The starting design is a nanobody (VHH) that sets two of its binding loops, CDR2 and CDR3, against a MoaD/ThiS family protein from Eubacteriales. Every structure and every change in binding described here is a prediction, and none is a measurement.

Target sequence: MITVKYIGLYSDLAGITEEKLEIPAEGTTARQLAIELCERFGPEFEHVVFESNRSGWSCAMFINGRAASMKSPIQDGNVITITYQLEGGD

Starting design: QVQLQESGGGLVQPGGSLRLSCAASGTTLEGRPLGWYRQAPGKERELVASINNNGKIRYAESVEGRFTISRDNVKNTLYLQMNSLKPEDTAMYYCRDYRTRSWGQGTQVTVSS

A model of the two together, with the target as the first chain:
């Protein structure tokens, strides 16, 4: 299982602060996880997670405290944190 | 292994009601993030309603006020009460356990005169 934590605005839009999810046996990536979360939490959540056409992050995603790219693999036991980018100040 | 089985679909006239059920085996549904989705022919799958691990509920705008998601922890079953049905609600309906990423096999809802 992985733990996904939602900080500030992301928690408000998701309606939860943290949850545990299983990963598929074939594995998954930060991008694929984010797509599934946006499908569940709706377009307002997606707007603050992805740039247009899912071309890049509008959020910051961390895996075990290290910044994740969209291709970053997600592994069993990981702690995923979704928060805002620091440079934007929002 | 989590297994989900939907039931309760059928043919109904516009304005009618149906209650869908999603029975789970291999796990308990209590405290799990769960949802109902639908997919009409030729369209992408869309969220209808969800319930988070803390009990917070969401509805798609198109169904809000007409559909009600609920969970019976004793029967280990997720429900979707669908009232004031419209032809646009015609779709295959699926339940989902977000924790395991499991889907049910689906139950067909058809709304036509």
């Amino acid at each position: 299982m992985i733990t996904v934590k939602y900080i500030g605005l992301y928690s408000d839009l998701a309606g939860i602060t943290e949850e545990k999810l299983e990963i598929p046996a074939e594995g998954t990536t930060a991008r694929q996880l984010a797509i599934e979360l946006c499908e569940r939490f709706g377009p307002e959540f997606e707007h603050v997670v992805f740039e247009s056409n899912r071309s890049g992050w509008s959020c910051a995603m961390f895996i075990n405290g290290r910044a994740a790219s969209m291709k970053s693999p997600i592994q069993d036991g990981n702690v995923i944190t979704i928060t805002y980018q620091l440079e934007g100040g929002d | 292994q989590v297994q989900l089985q939907e039931s309760g679909g059928g043919l109904v006239q516009p304005g009618g009601s149906l209650r869908l059920s999603c029975a789970a085996s291999g796990t308990t549904l209590e405290g799990r993030p769960l949802g109902w989705y639908r997919q009409a022919p030729g369209k992408e799958r869309e969220l209808v309603a969800s319930i988070n691990n803390n009990g917070k509920i969401r509805y798609a705008e198109s169904v809000e006020g007409r559909f009600t998601i609920s969970r019976d922890n004793v029967k280990n079953t997720l429900y979707l009460q669908m009232n004031s049905l419209k032809p646009e609600d015609t779709a295959m309906y699926y339940c989902r356990d977000y924790r395991t990423r499991s889907w049910g096999q689906g139950t067909q809802v058809t709304v036509s005169s």

Residues are numbered sequentially along each chain, without an antibody numbering scheme. The binder's CDR2 lies along the target's Leu13 to Glu18, held largely by hydrogen bonds to the target backbone. CDR3 reaches the target's Met1, Glu22 and Pro24, as well as the helix carrying Glu36 and Arg40. The binder's framework residue Leu47 also rests against that arginine.

Problem. In CDR2, Asn54 hydrogen-bonds to the backbone of the target's Gly15 and lies against Ile16. What does N54L do?

Solution. Predicted binding is weaker, so the starting design remains the running best. The mutant has no reliable placement on the target. Leucine cannot form side-chain hydrogen bonds, and it may also suit the loop's turn less well than asparagine.

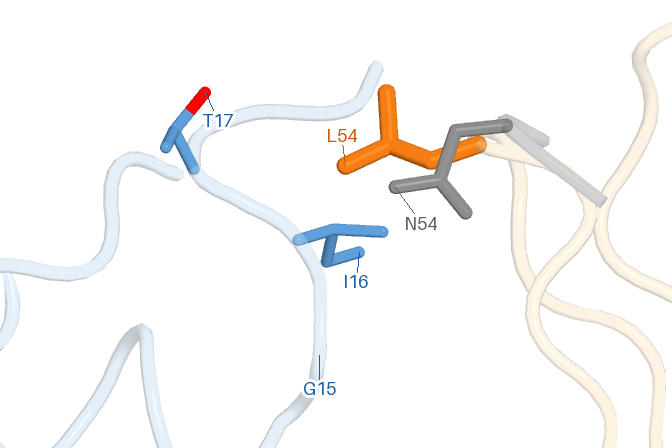
N54L laid onto the earlier pose near the target's Gly15, Ile16 and Thr17, with the old side chain gray, the new one orange and target residues blue. Here and below, any dashes link polar atoms that lie close in one sampled model; a bond that most other predictions lack is treated as absent in the text.

Problem. Thr100, in CDR3, sits against the target's Glu22. How does T100H fare?

Solution. The mutant is less likely to bind, by the model, and is set aside. Its position on the target is uncertain. Threonine branches at its beta carbon, which favors an extended backbone, and histidine may hold the loop in shape less well.

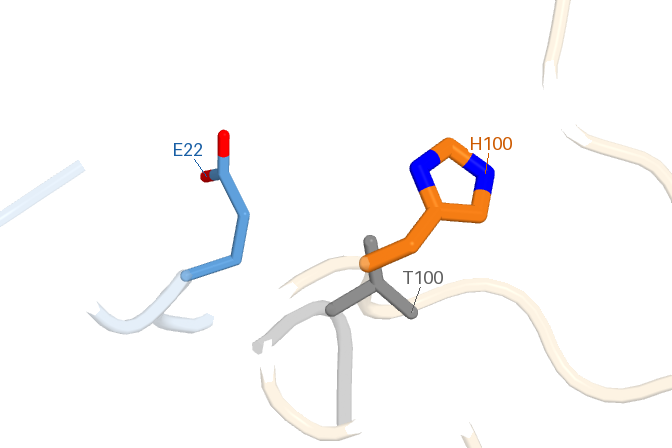
T100H beside the target's Glu22.

Problem. Arg32, in CDR1, makes no lasting contact with the target. What follows from R32H?

Solution. Predicted binding is stronger, and this mutant becomes the running best. His32 makes no lasting contact either, but the binder's Arg101 now rests against the target's Ile23. The effect is presumably indirect, and the contacts do not reveal its cause.

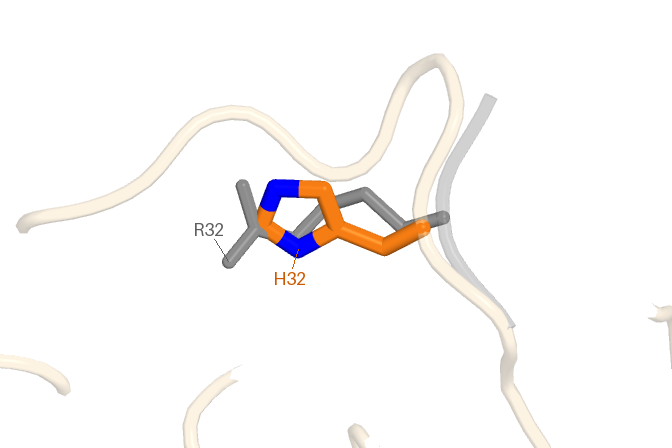
R32H, with no target residue close enough to be drawn.

Problem. The binder's Thr100 still lies against the target's Glu22. What happens with T100P?

Solution. This mutant is much less likely to bind, by the model, so threonine stays. No convincing pose emerges. Proline removes a backbone NH and restricts the chain's angles, which probably distorts the stretch of CDR3 that runs along the target.

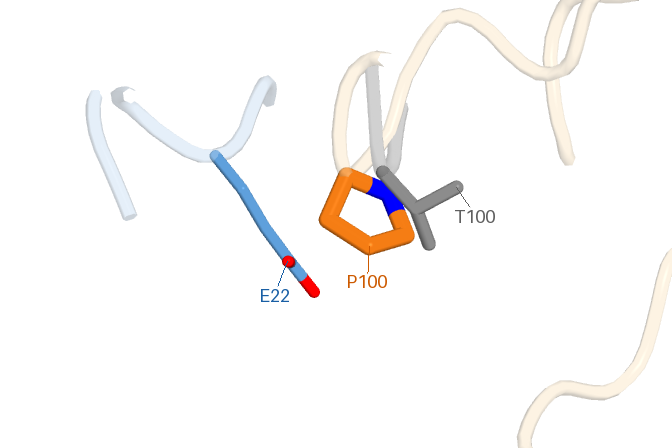
T100P laid onto the earlier pose beside the target's Glu22.

Problem. Arg58, in CDR2, hydrogen-bonds to the backbone of the target's Leu13 and Ala14 and leans on Ala14. What is the effect of R58I?

Solution. Predicted binding weakens, and the change is dropped. The model cannot place the mutant with confidence. Isoleucine is shorter and has no side-chain hydrogen-bond donors, so the loss of arginine's reach and polar tip is a likely cause.

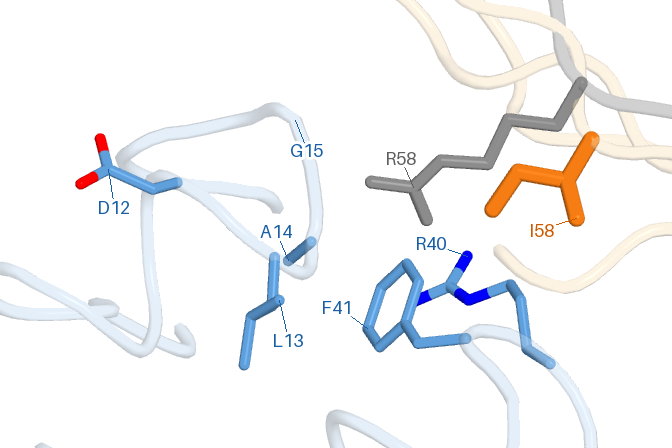
R58I with the target's Asp12 to Gly15, Arg40 and Phe41.

Problem. How does T100I, at the CDR3 position that touches the target's Glu22, compare with the running best?

Solution. Predicted binding is much stronger, and T100I joins R32H in the running best. Ile100 only grazes Glu22, but the whole binder shifts. Its Asn52 gives up a hydrogen bond to the backbone of the target's Ala14, forms one to the backbone of Arg40 and settles against Phe41. The target's Glu39 now meets the binder's Leu47, losing its contact with Tyr37 and its salt bridge with Arg45.

Isoleucine shares threonine's beta branch, which histidine and proline lack, and is more hydrophobic. It may therefore shape CDR3 in a way that favors the new pose, since its own contact explains little.

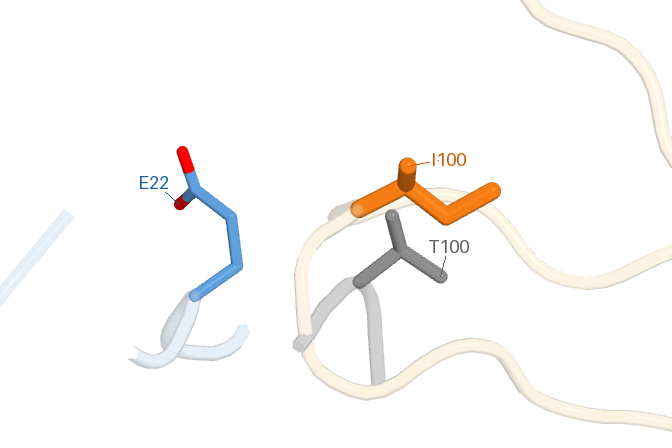
T100I beside the target's Glu22.

Problem. In the shifted pose, the binder's Asn54 only brushes the target's Ala14 and Gly15. What does N54L do in this setting?

Solution. The mutant is far less likely to bind, by the model, and is discarded. It has no dependable pose. So light a contact hardly explains the loss, which suggests that asparagine supports the CDR2 turn itself.

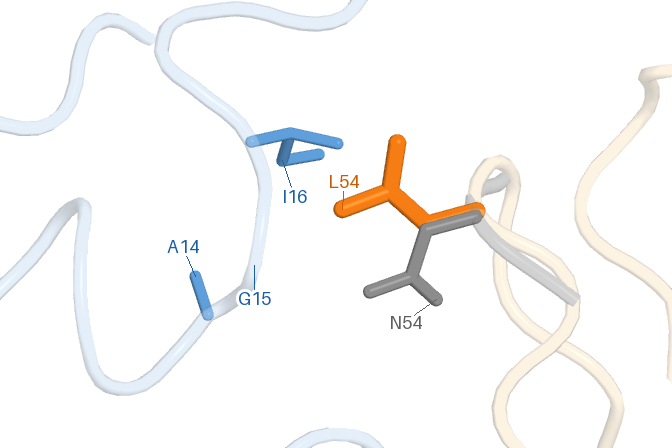
N54L laid onto the earlier pose near the target's Ala14, Gly15 and Ile16.

Problem. Arg101, in CDR3, forms salt bridges with the target's Glu22 and Asp76, hydrogen-bonds to the backbone of Ile23 and lies against Glu22 and Ala25. What comes of R101N?

Solution. Predicted binding is much weaker, so arginine is kept. Asn101 retains only the packing against Glu22. The backbone hydrogen bond to that target residue passes from the binder's Tyr98 to Arg99, and the binder's Tyr37 gains a hydrogen bond to the target's Glu39. The binder's Asn52 returns from the backbone of the target's Arg40 to that of Ala14. A short, neutral side chain cannot bridge the acidic groups, and without that anchor the binder appears to slip toward its earlier arrangement.

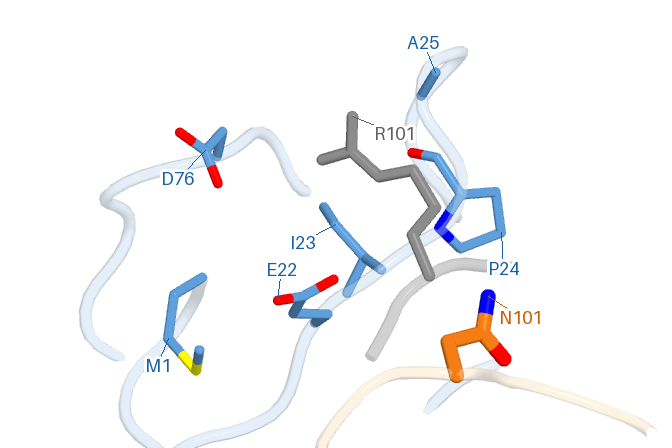
R101N with the target's Met1, Glu22 to Ala25 and Asp76.

Problem. Tyr98, in CDR3, makes a backbone-to-backbone hydrogen bond with the target's Glu22 and rests on Arg40. How does Y98R turn out?

Solution. By the model, the mutant is much less likely to bind, and it goes no further. Its placement is unresolved. Arginine could make the same backbone bond, so the side chain is the likelier cause: an aromatic ring can lie against the target's Arg40, where another positive charge may be repelled.

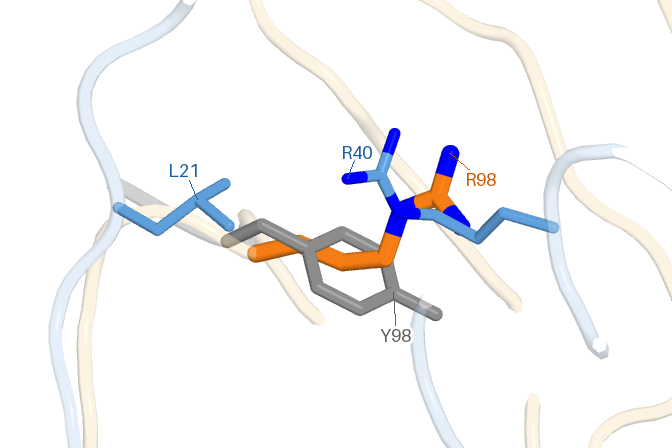
Y98R laid onto the earlier pose near the target's Leu21 and Arg40.

Problem. Asn52, in CDR2, hydrogen-bonds to both the backbone and the side chain of the target's Arg40, and is in contact with Arg40 and Phe41. What does N52W bring?

Solution. Predicted binding is far weaker, and the running best is unchanged. The model finds no trustworthy pose. Tryptophan is probably too bulky here, and it cannot reproduce a small amide's ability to both donate and accept hydrogen bonds.

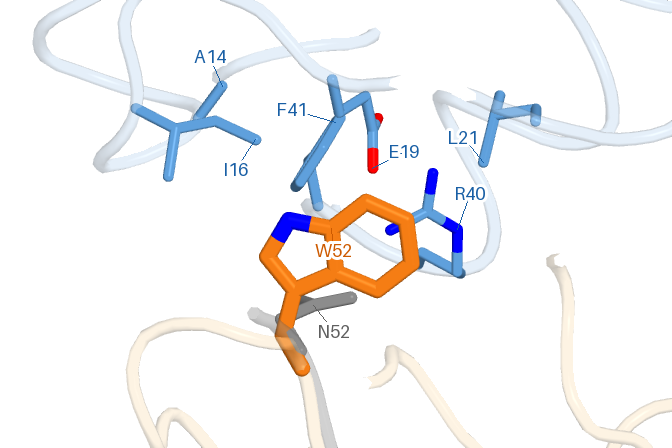
N52W laid onto the earlier pose among the target's Ala14, Ile16, Glu19, Leu21, Arg40 and Phe41.

Problem. Arg96, in CDR3, forms a salt bridge with the target's Glu36. What is the result of R96K?

Solution. The mutant is much less likely to bind, by the model, and is not kept. Lys96 holds no steady contact with the target. The binder's Leu47 leaves the target's Glu39, and its Asn52 loses its hydrogen bonds to Arg40. CDR2 moves back toward its starting site, with Asn52 meeting the target's Ala14 backbone and Ile16, and Asn54 bonding to the Gly15 backbone. Positive charge alone seems insufficient, and the salt bridge probably needs arginine's longer reach and broad guanidinium group.

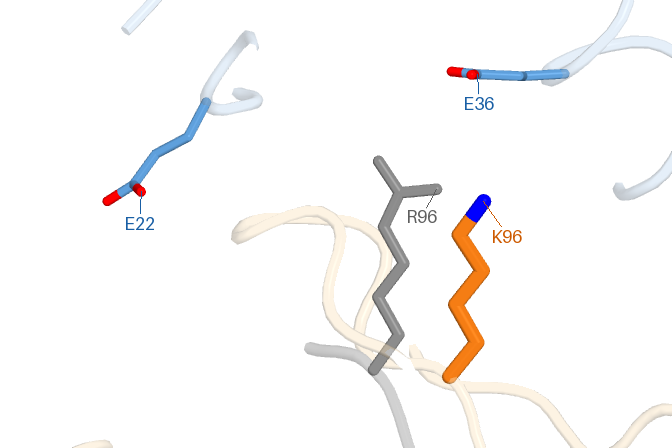
R96K with the target's Glu22 and Glu36.

Problem. Ser50, in CDR2, makes only glancing contact with the target's Arg40. How does S50D compare?

Solution. Serine stays, because predicted binding with aspartate is much weaker. The mutant cannot be placed reliably. Although aspartate might pair with Arg40, the target's Glu39 is also close. Repulsion from that glutamate, or the cost of burying a charge, may outweigh any gain.

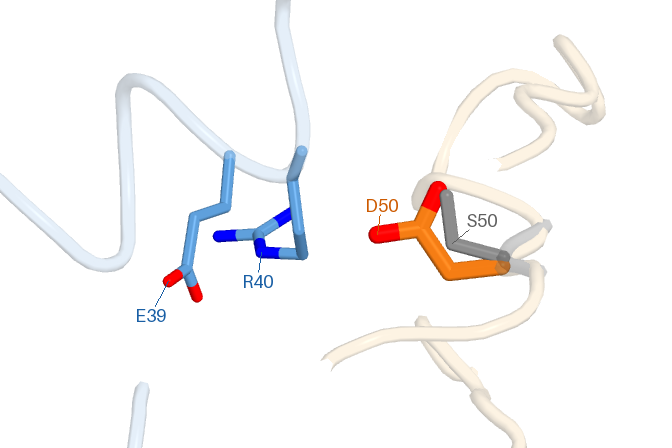
S50D laid onto the earlier pose near the target's Glu39 and Arg40.

Problem. Asn53, in CDR2, lies against the target's Ile16. What happens with N53A?

Solution. The mutant is more likely to bind, by the model, and becomes the running best, carrying R32H/N53A/T100I. Ala53 has no persistent target contact. Removing a polar amide from beside a hydrophobic side chain may help CDR2 settle, though no new contact accounts for the gain.

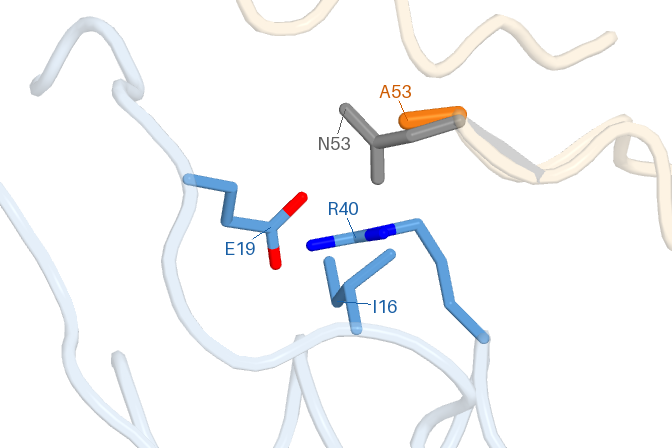
N53A with the target's Ile16, Glu19 and Arg40.

Problem. The binder's Arg58 now lies across the target's Phe41 and Gly42, at the end of the helix. What does R58S do?

Solution. Predicted binding becomes much weaker, and the change is rejected. No well-defined pose is found. Serine is probably too short to cover this surface. Together with the isoleucine result, this suggests that arginine's length is useful in either pose.

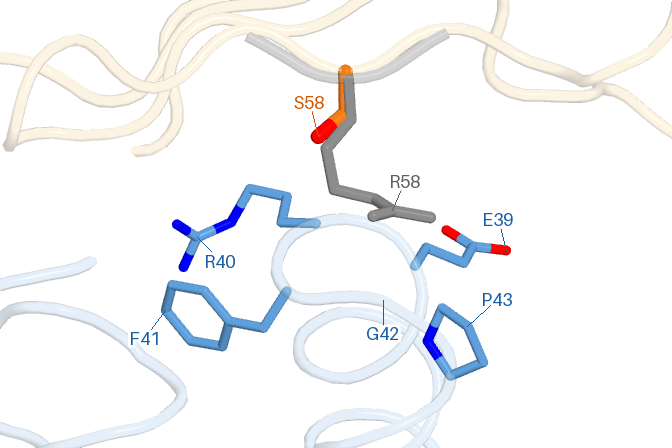
R58S laid onto the earlier pose near the target's Glu39 to Pro43.

Problem. With alanine beside it, the binder's Asn54 still just skims the target's Ala14 and Gly15. How does N54L fare here?

Solution. The mutant is far less likely to bind, by the model, so asparagine remains. The pose is again uncertain. Leucine has lost ground whether the asparagine it replaces bonds to the target or hardly meets it, which fits a role in shaping the loop.

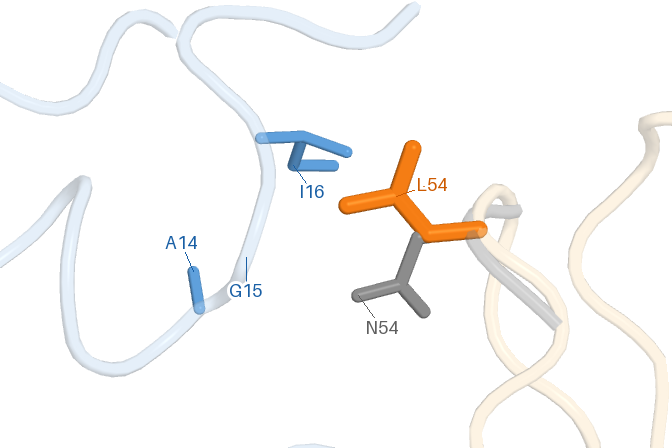
N54L laid onto the earlier pose beside the target's Ala14, Gly15 and Ile16.

Problem. The binder's Arg101 keeps its salt bridges to the target's Glu22 and Asp76 and its hydrogen bond to the Ile23 backbone, while resting against Glu22, Pro24 and Ala25. What is the effect of R101W?

Solution. Predicted binding is much weaker, and the running best stands. The model settles on no clear pose. Tryptophan offers plenty of packing surface but, like asparagine, no positive charge, which this acidic patch appears to need.

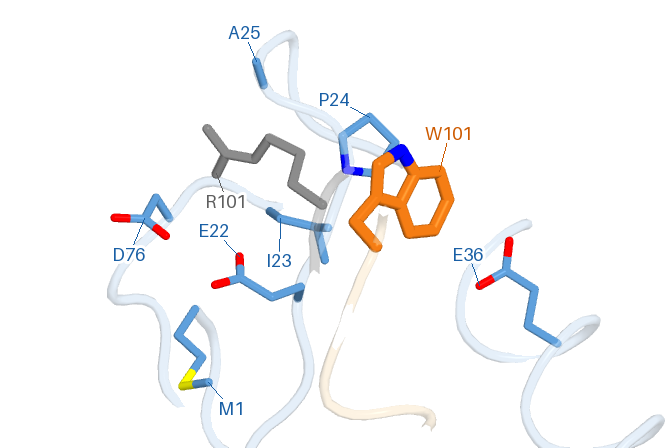
R101W with the target's Met1, Glu22 to Ala25, Glu36 and Asp76.

Problem. The binder's Asn52 still hydrogen-bonds to the backbone and side chain of the target's Arg40 and touches Phe41. What does N52W do next to Ala53?

Solution. By the model, this mutant is much less likely to bind, and it is set aside. It again lacks a credible pose. A smaller neighbor does not appear to make room for the ring or make up for the lost amide.

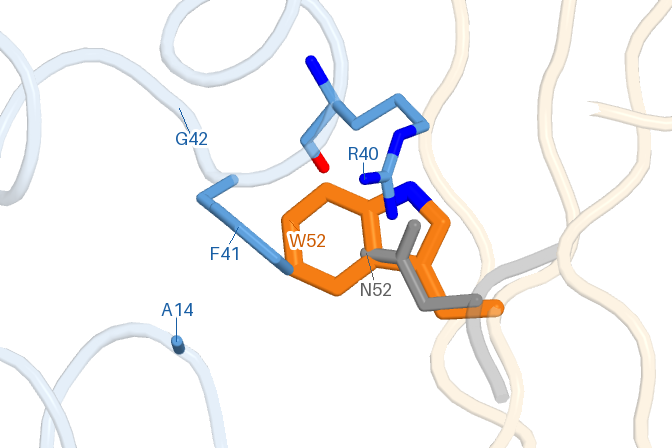
N52W laid onto the earlier pose near the target's Ala14, Arg40, Phe41 and Gly42.

The best design overall is R32H/N53A/T100I. Its predicted binding is much stronger than that of the starting design, and its interface is modelled with confidence.

Final design: QVQLQESGGGLVQPGGSLRLSCAASGTTLEGHPLGWYRQAPGKERELVASINANGKIRYAESVEGRFTISRDNVKNTLYLQMNSLKPEDTAMYYCRDYRIRSWGQGTQVTVSS

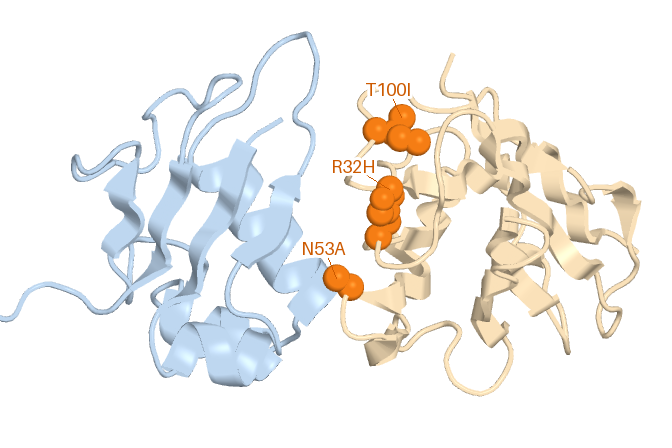
The whole final complex, with the target pale blue, the binder pale orange and the side chains that differ from the start shown as orange spheres.

The predictions favor a binder that grips both the target's Glu36 to Phe41 helix and the stretch from Lys20 to Ala25. In CDR3, they favor arginine at 96 for the target's Glu36, and arginine at 101 for Glu22, Asp76 and the Ile23 backbone. The binder's Tyr98 lays an aromatic ring on the target's Arg40 while pairing its backbone with Glu22, and its Arg99 holds Lys20. On the helix, the predictions favor the small amide of the binder's Asn52 at the target's Arg40 and the long side chain of its Arg58 over Phe41 and Gly42, with framework Leu47 resting on Glu39.

Binder positions with little direct contact also matter to the model, which prefers histidine at 32, serine at 50, alanine at 53, asparagine at 54 and beta-branched isoleucine at 100. It disfavors replacing the arginines at 58, 96 or 101, even with lysine at 96. It also argues against an acid at 50, a bulky ring at 52, leucine at 54, a positive charge at 98, and histidine or proline at 100.